The target is the transcription elongation factor GreA from a bacterium of the Patescibacteria group. Its sequence, which may represent a single domain, is: MTDNKFYVTKERLEELQKELETLKTEKQIEVAERLKRAKEFGDLSENSEYSEAKEEQAQVAGRVFELENMIKNVAIIKKAAGKETVQIGSTFTVKKDGREFRYTLVGSEEAHPAEGKISNESPLGRAFLDKKAGASVMVETPGGKVEYLLVSIE

The site combines strands, short helical stretches and proline-containing loops, with hydrophobic and charged side chains close together. The starting design is a helical minibinder of 92 residues: SEEERERERRKRRQRRGRKERRKRAKTPKGRLIFHIQAALEYAEDGEEALFYDLGFIVLDLTPDPEVKRRLEKAEPDPERFAEALREYLKEL

All structures and binding effects here are model predictions, and experiments might show otherwise. Each step makes one or more replacements in the template, the best binder so far, and is judged against it.

## Step 1: Ala49

The first replacement is alanine 49 to aspartate, in the binder's third helix. The alanine rests against target Leu124 and Tyr148. The replacement pushes predicted binding downward. The variant has no reliable placement on the target, so we can only infer that this template accommodates a charge here poorly.

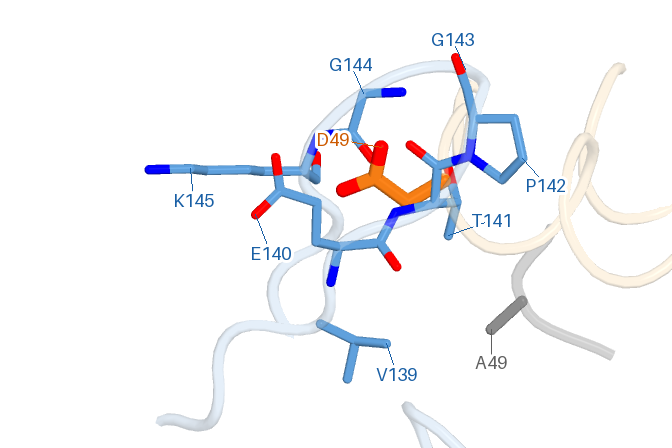
Alanine 49 to aspartate, overlaid on the template's pose, with the old side chain gray, the new one orange and target residues Val139 to Lys145 blue. The close-ups each come from a single predicted structure, whose polar contacts are dashed; the text follows the consensus of the predictions, so the two can differ.

## Step 2: Leu54

In the same helix, leucine 54 to serine alters a residue that lies against target Pro113 and Ala114. For this variant, modelled binding deteriorates. No dependable pose emerges; serine may be too short to reach the proline.

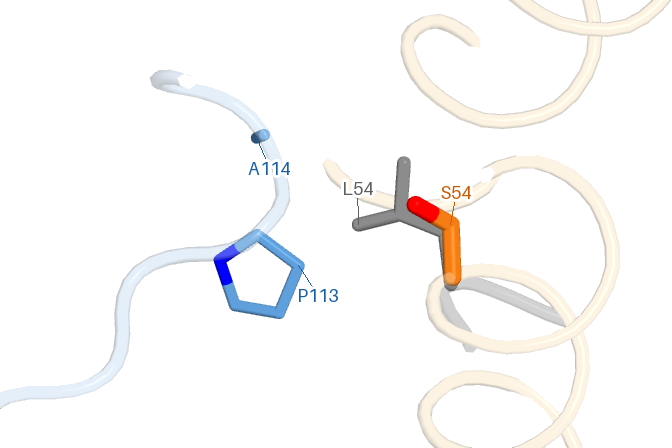
Leucine 54 to serine, overlaid on the template's pose beside target Pro113 and Ala114.

## Step 3: Ala49 and Leu54

This step combines alanine 49 to aspartate with leucine 54 to serine, affecting contacts with target Leu124, Tyr148, Pro113 and Ala114. We would expect binding to be weaker than the template's. The pose is again uncertain, and neither replacement appears to compensate for the other.

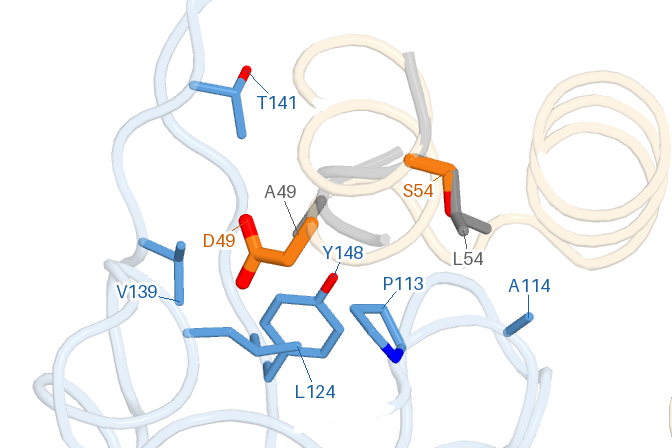
Alanine 49 to aspartate and leucine 54 to serine, overlaid on the template's pose near target Pro113, Ala114, Leu124 and Tyr148.

## Step 4: Phe34 and Asp45

The second helix receives phenylalanine 34 to methionine and aspartate 45 to tryptophan. Phe34 touches target Ala114, while the backbone of Asp45 hydrogen-bonds to target Arg99. This form is predicted to grip the target less tightly. It has no well-defined pose, and the effects of the two replacements cannot be separated.

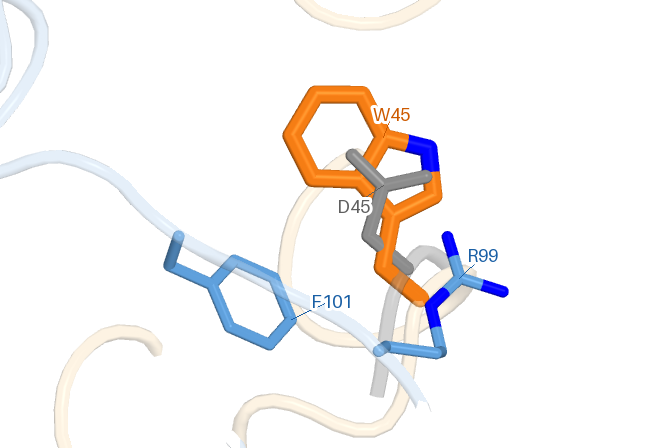
Aspartate 45 to tryptophan, with target Arg99 and Phe101.

## Step 5: Asp45

Aspartate 45 to glycine removes the side chain but keeps the backbone group that bonds to target Arg99. As a result, computed affinity decreases. The complex is poorly defined. Glycine may loosen the helix, or the negative charge near the arginine may be missed.

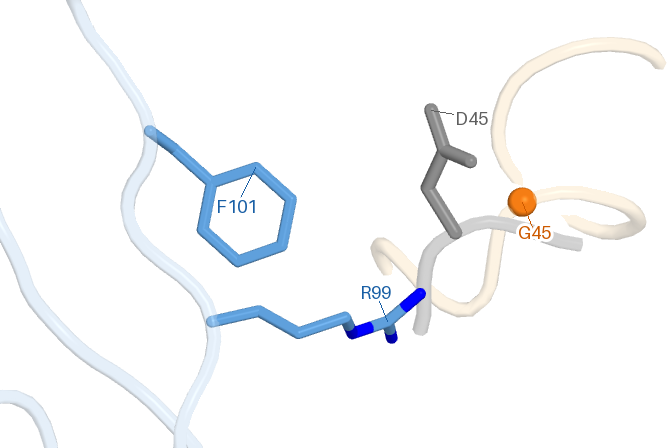
Aspartate 45 to glycine, with target Arg99 and Phe101.

## Step 6: Tyr42 and Asp60

Tyrosine 42 to leucine, in the second helix, accompanies aspartate 60 to lysine, in the third. The tyrosine touches target Ala114 and hydrogen-bonds to the backbone there and at Pro113; the aspartate has no lasting partner. The predicted effect on binding is favorable, and the variant becomes the template.

The binder shifts. Lys60 forms a salt bridge with target Glu121, while Leu42 makes no persistent contact. Binder Arg18 pairs with target Glu115, and binder Asp53 hydrogen-bonds to target Ser122 and the Leu124 backbone. Binder Asp45 and Phe56 release target Arg99 and Pro142, respectively. The new polar contacts plausibly outweigh the losses, though neither replacement can be credited alone.

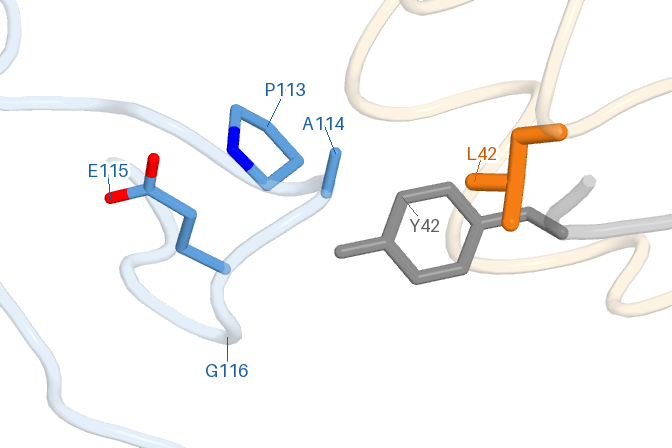
Tyrosine 42 to leucine, beside target Pro113 to Gly116.

## Step 7: Asp53

Aspartate 53 to asparagine neutralizes the third-helix residue that bonds to target Ser122 and the Leu124 backbone while touching Pro113 and Leu124. This pushes predicted binding sharply downward, leaving no reliable pose. The side chains are similar in size, so the site probably needs a carboxylate, whose oxygens can both accept hydrogen bonds.

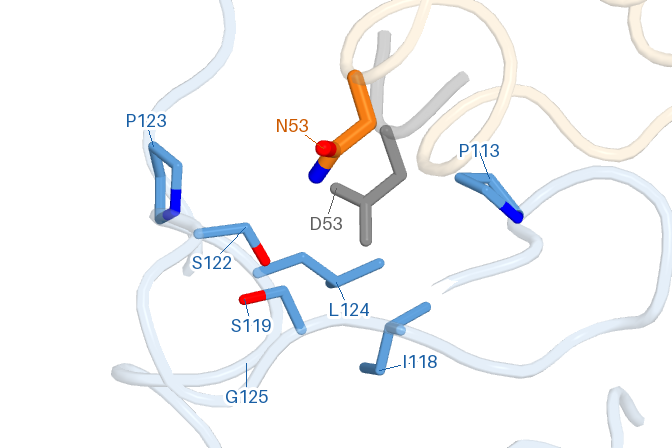
Aspartate 53 to asparagine, among target Pro113, Ser122, Pro123 and Leu124.

## Step 8: Ala49

Alanine 49 to aspartate is now made in the current template, where the alanine touches only target Tyr148. Modelled binding improves, and the replacement is carried forward.

Asp49 forms a salt bridge with target Lys96, hydrogen-bonds to Tyr148, and lies against Leu124, Val146 and Tyr148. Binder Glu47 and Tyr52 lose contact with target Phe101 and Thr141, respectively. The same replacement was unfavorable in step 1, so the shifted pose has probably brought suitable partners within the carboxylate's reach. A replacement's value depends on its background.

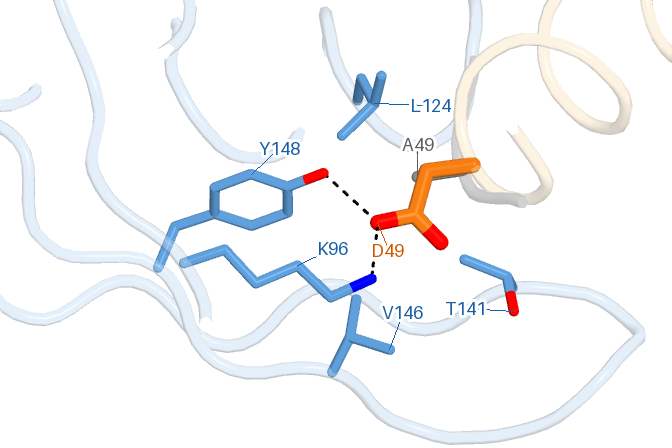
Alanine 49 to aspartate, with target Lys96, Leu124, Val146 and Tyr148.

## Step 9: Arg18

In the first helix, arginine 18 to histidine changes a residue that now only grazes target Ala114 and Glu115. We would expect weaker binding than the template's. His18 just brushes Glu115, while binder Asp49 and Asp53 lose their packing against target Tyr148 and Pro113, respectively. A peripheral residue may thus help seat the central helix.

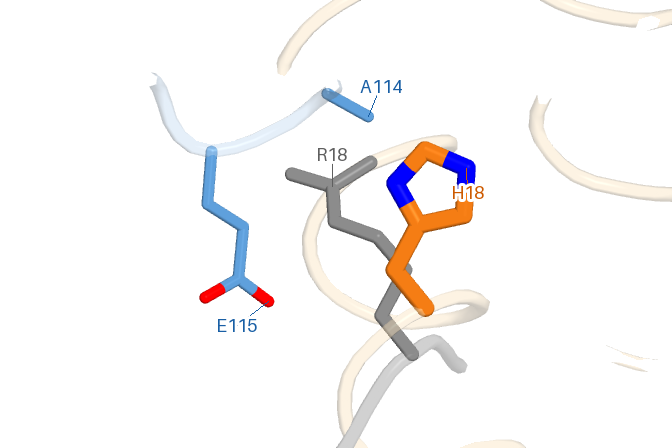
Arginine 18 to histidine, near target Ala114 and Glu115.

## Step 10: Phe34 and Glu47

Phenylalanine 34 to histidine is paired with glutamate 47 to proline. Phe34 now leans on target His112, and Glu47, in the loop before the third helix, forms a salt bridge with target Arg99. This form is predicted to grip far less tightly, and its placement is uncertain. Proline cannot keep the salt bridge and may distort the loop, but the more polar ring at position 34 could also contribute.

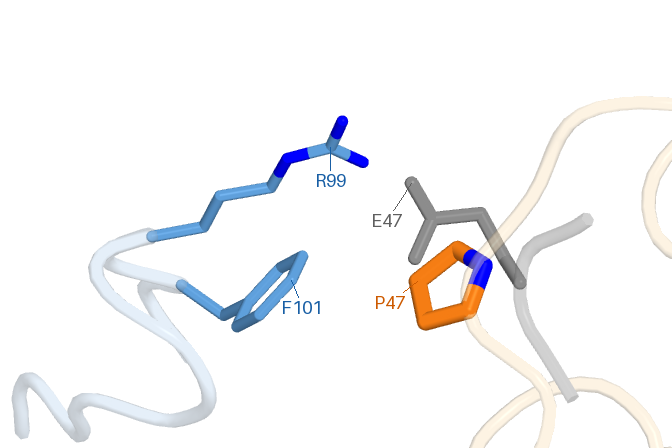
Glutamate 47 to proline, with target Arg99 and Phe101.

## Step 11: Glu47 and Tyr52

Glutamate 47 to aspartate shortens the partner of target Arg99, while tyrosine 52 to methionine removes a third-helix ring lying on target Pro142 and Gly143. As a result, computed affinity decreases greatly. No trustworthy pose remains. The acid's shorter reach, the loss of a flat ring against proline, or both could be responsible.

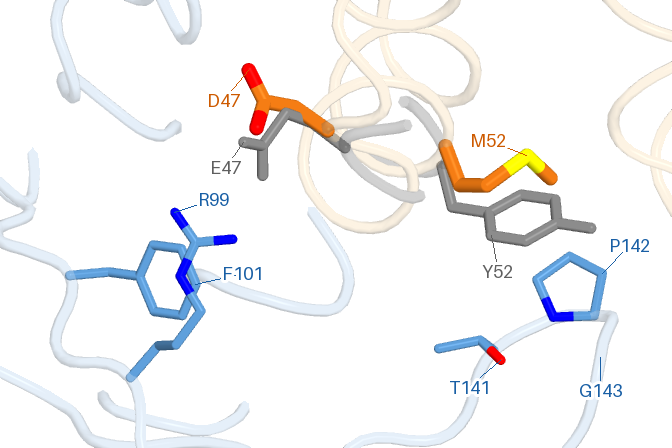
Tyrosine 52 to methionine and glutamate 47 to aspartate, with target Arg99, Pro142 and Gly143.

## Step 12: Arg22

Arginine 22 to glutamate reverses the charge of a first-helix residue that touches target His112 and pairs with Glu115. The predicted effect is about neutral, and the template stays. Glu22 sits near the like charge of target Glu115, so the contacts do not explain this tolerance.

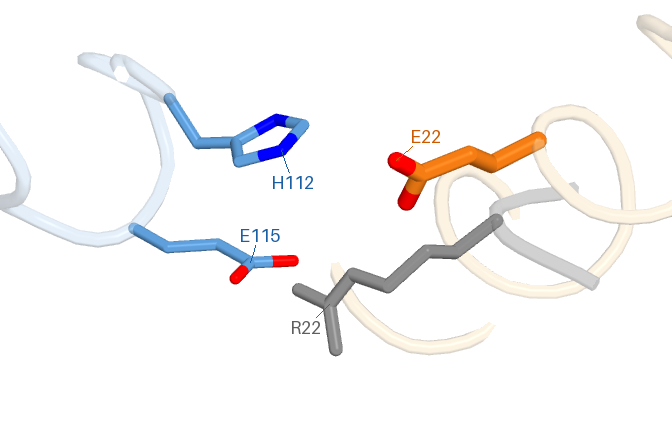
Arginine 22 to glutamate, near target His112 and Glu115.

## Step 13: Leu42

Leucine 42 to valine shortens a side chain that, in this template, reaches target Ala114. This pushes predicted binding downward. Val42 has no lasting contact, although binder Arg22 gains packing against target Glu115, as does binder Tyr52 against target Thr141. Valine probably falls short of Ala114, and it also suits helices less well.

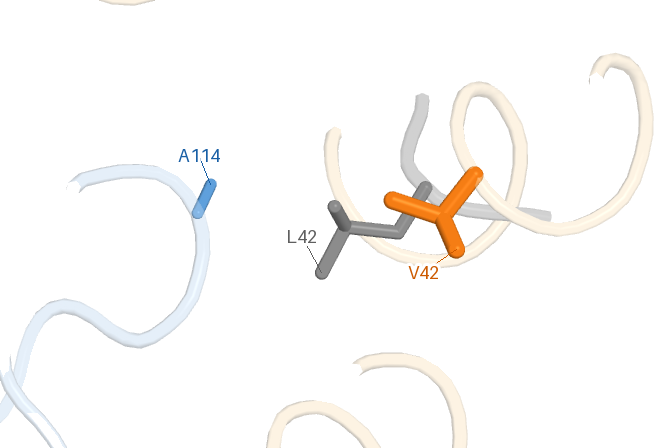
Leucine 42 to valine, beside target Ala114.

## Step 14: Leu50

Leucine 50 to glutamine changes a third-helix residue nestled against target Tyr103 and Pro113. Modelled binding deteriorates markedly, and no clear pose is found. The likely cost is that of placing a polar amide against a largely hydrophobic patch.

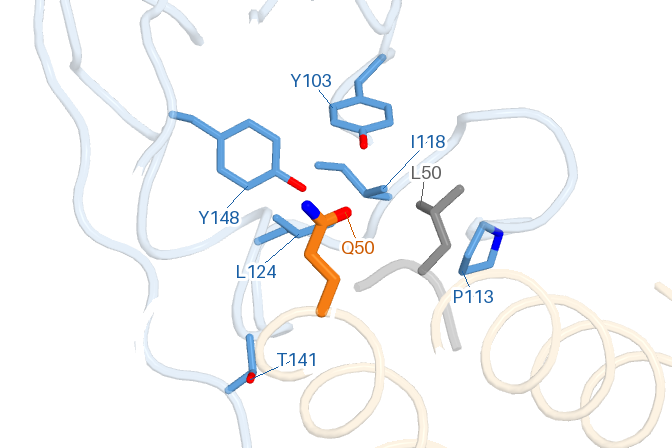
Leucine 50 to glutamine, overlaid on the template's pose among target Tyr103, Pro113, Ile118 and Leu124.

## Step 15: Leu54

Leucine 54 to asparagine alters a residue that now touches only target Pro113. We would expect stronger binding than the template's, and the replacement is kept. Asn54 also rests on Pro113, so the contacts leave the gain unexplained. Asparagine may offer polarity with more reach than serine, though serine was tried in a different template.

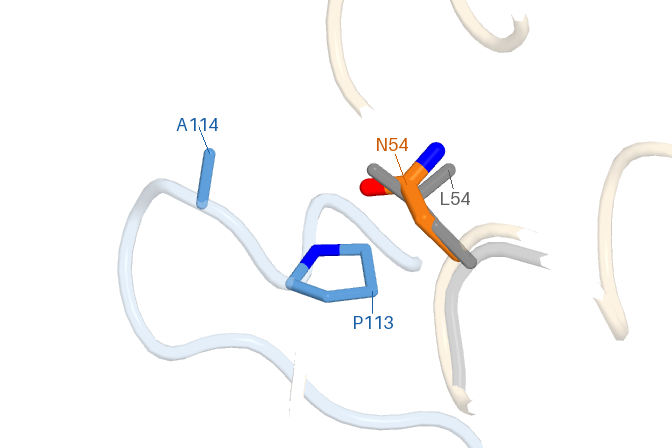
Leucine 54 to asparagine, beside target Pro113 and Ala114.

## What the target favors

The best design carries Leu42, Asp49, Asn54 and Lys60. It has a confidently modelled interface and is predicted to bind far better than the start: SEEERERERRKRRQRRGRKERRKRAKTPKGRLIFHIQAALELAEDGEEDLFYDNGFIVLKLTPDPEVKRRLEKAEPDPERFAEALREYLKEL

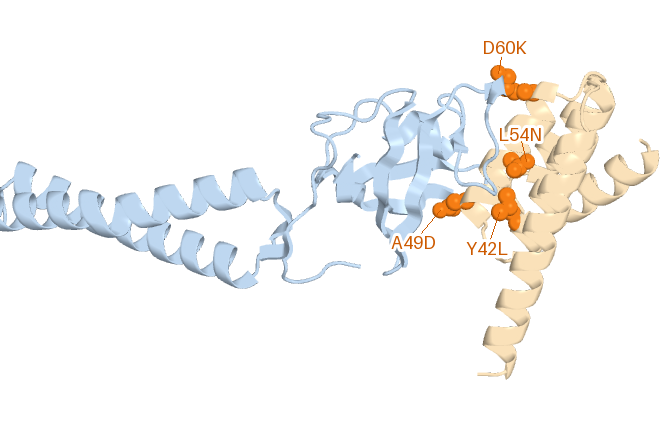
The final complex, with the target pale blue, the binder pale orange and side chains that differ from the start as orange spheres.

The predictions favor an interface carried by the binder's third helix. At its center are a hydrophobic Leu50 against target Tyr103 and Pro113, and the Asp53 carboxylate at target Ser122 and the Leu124 backbone. Lys60, facing target Glu121, is favored together with Leu42, beside target Ala114. With that pair present, Asp49 suits target Lys96 and Tyr148, and asparagine is then preferred to leucine at binder position 54.

Around this center, the predictions support keeping binder Phe34, Glu47 and Tyr52 against target His112, Arg99 and Pro142, respectively, although each was changed only in combination. In the binder, they disfavor an amide at 50 or 53, valine at 42, histidine at 18 and, in the starting background, glycine at 45 or serine at 54. Position 22 appears to tolerate either charge.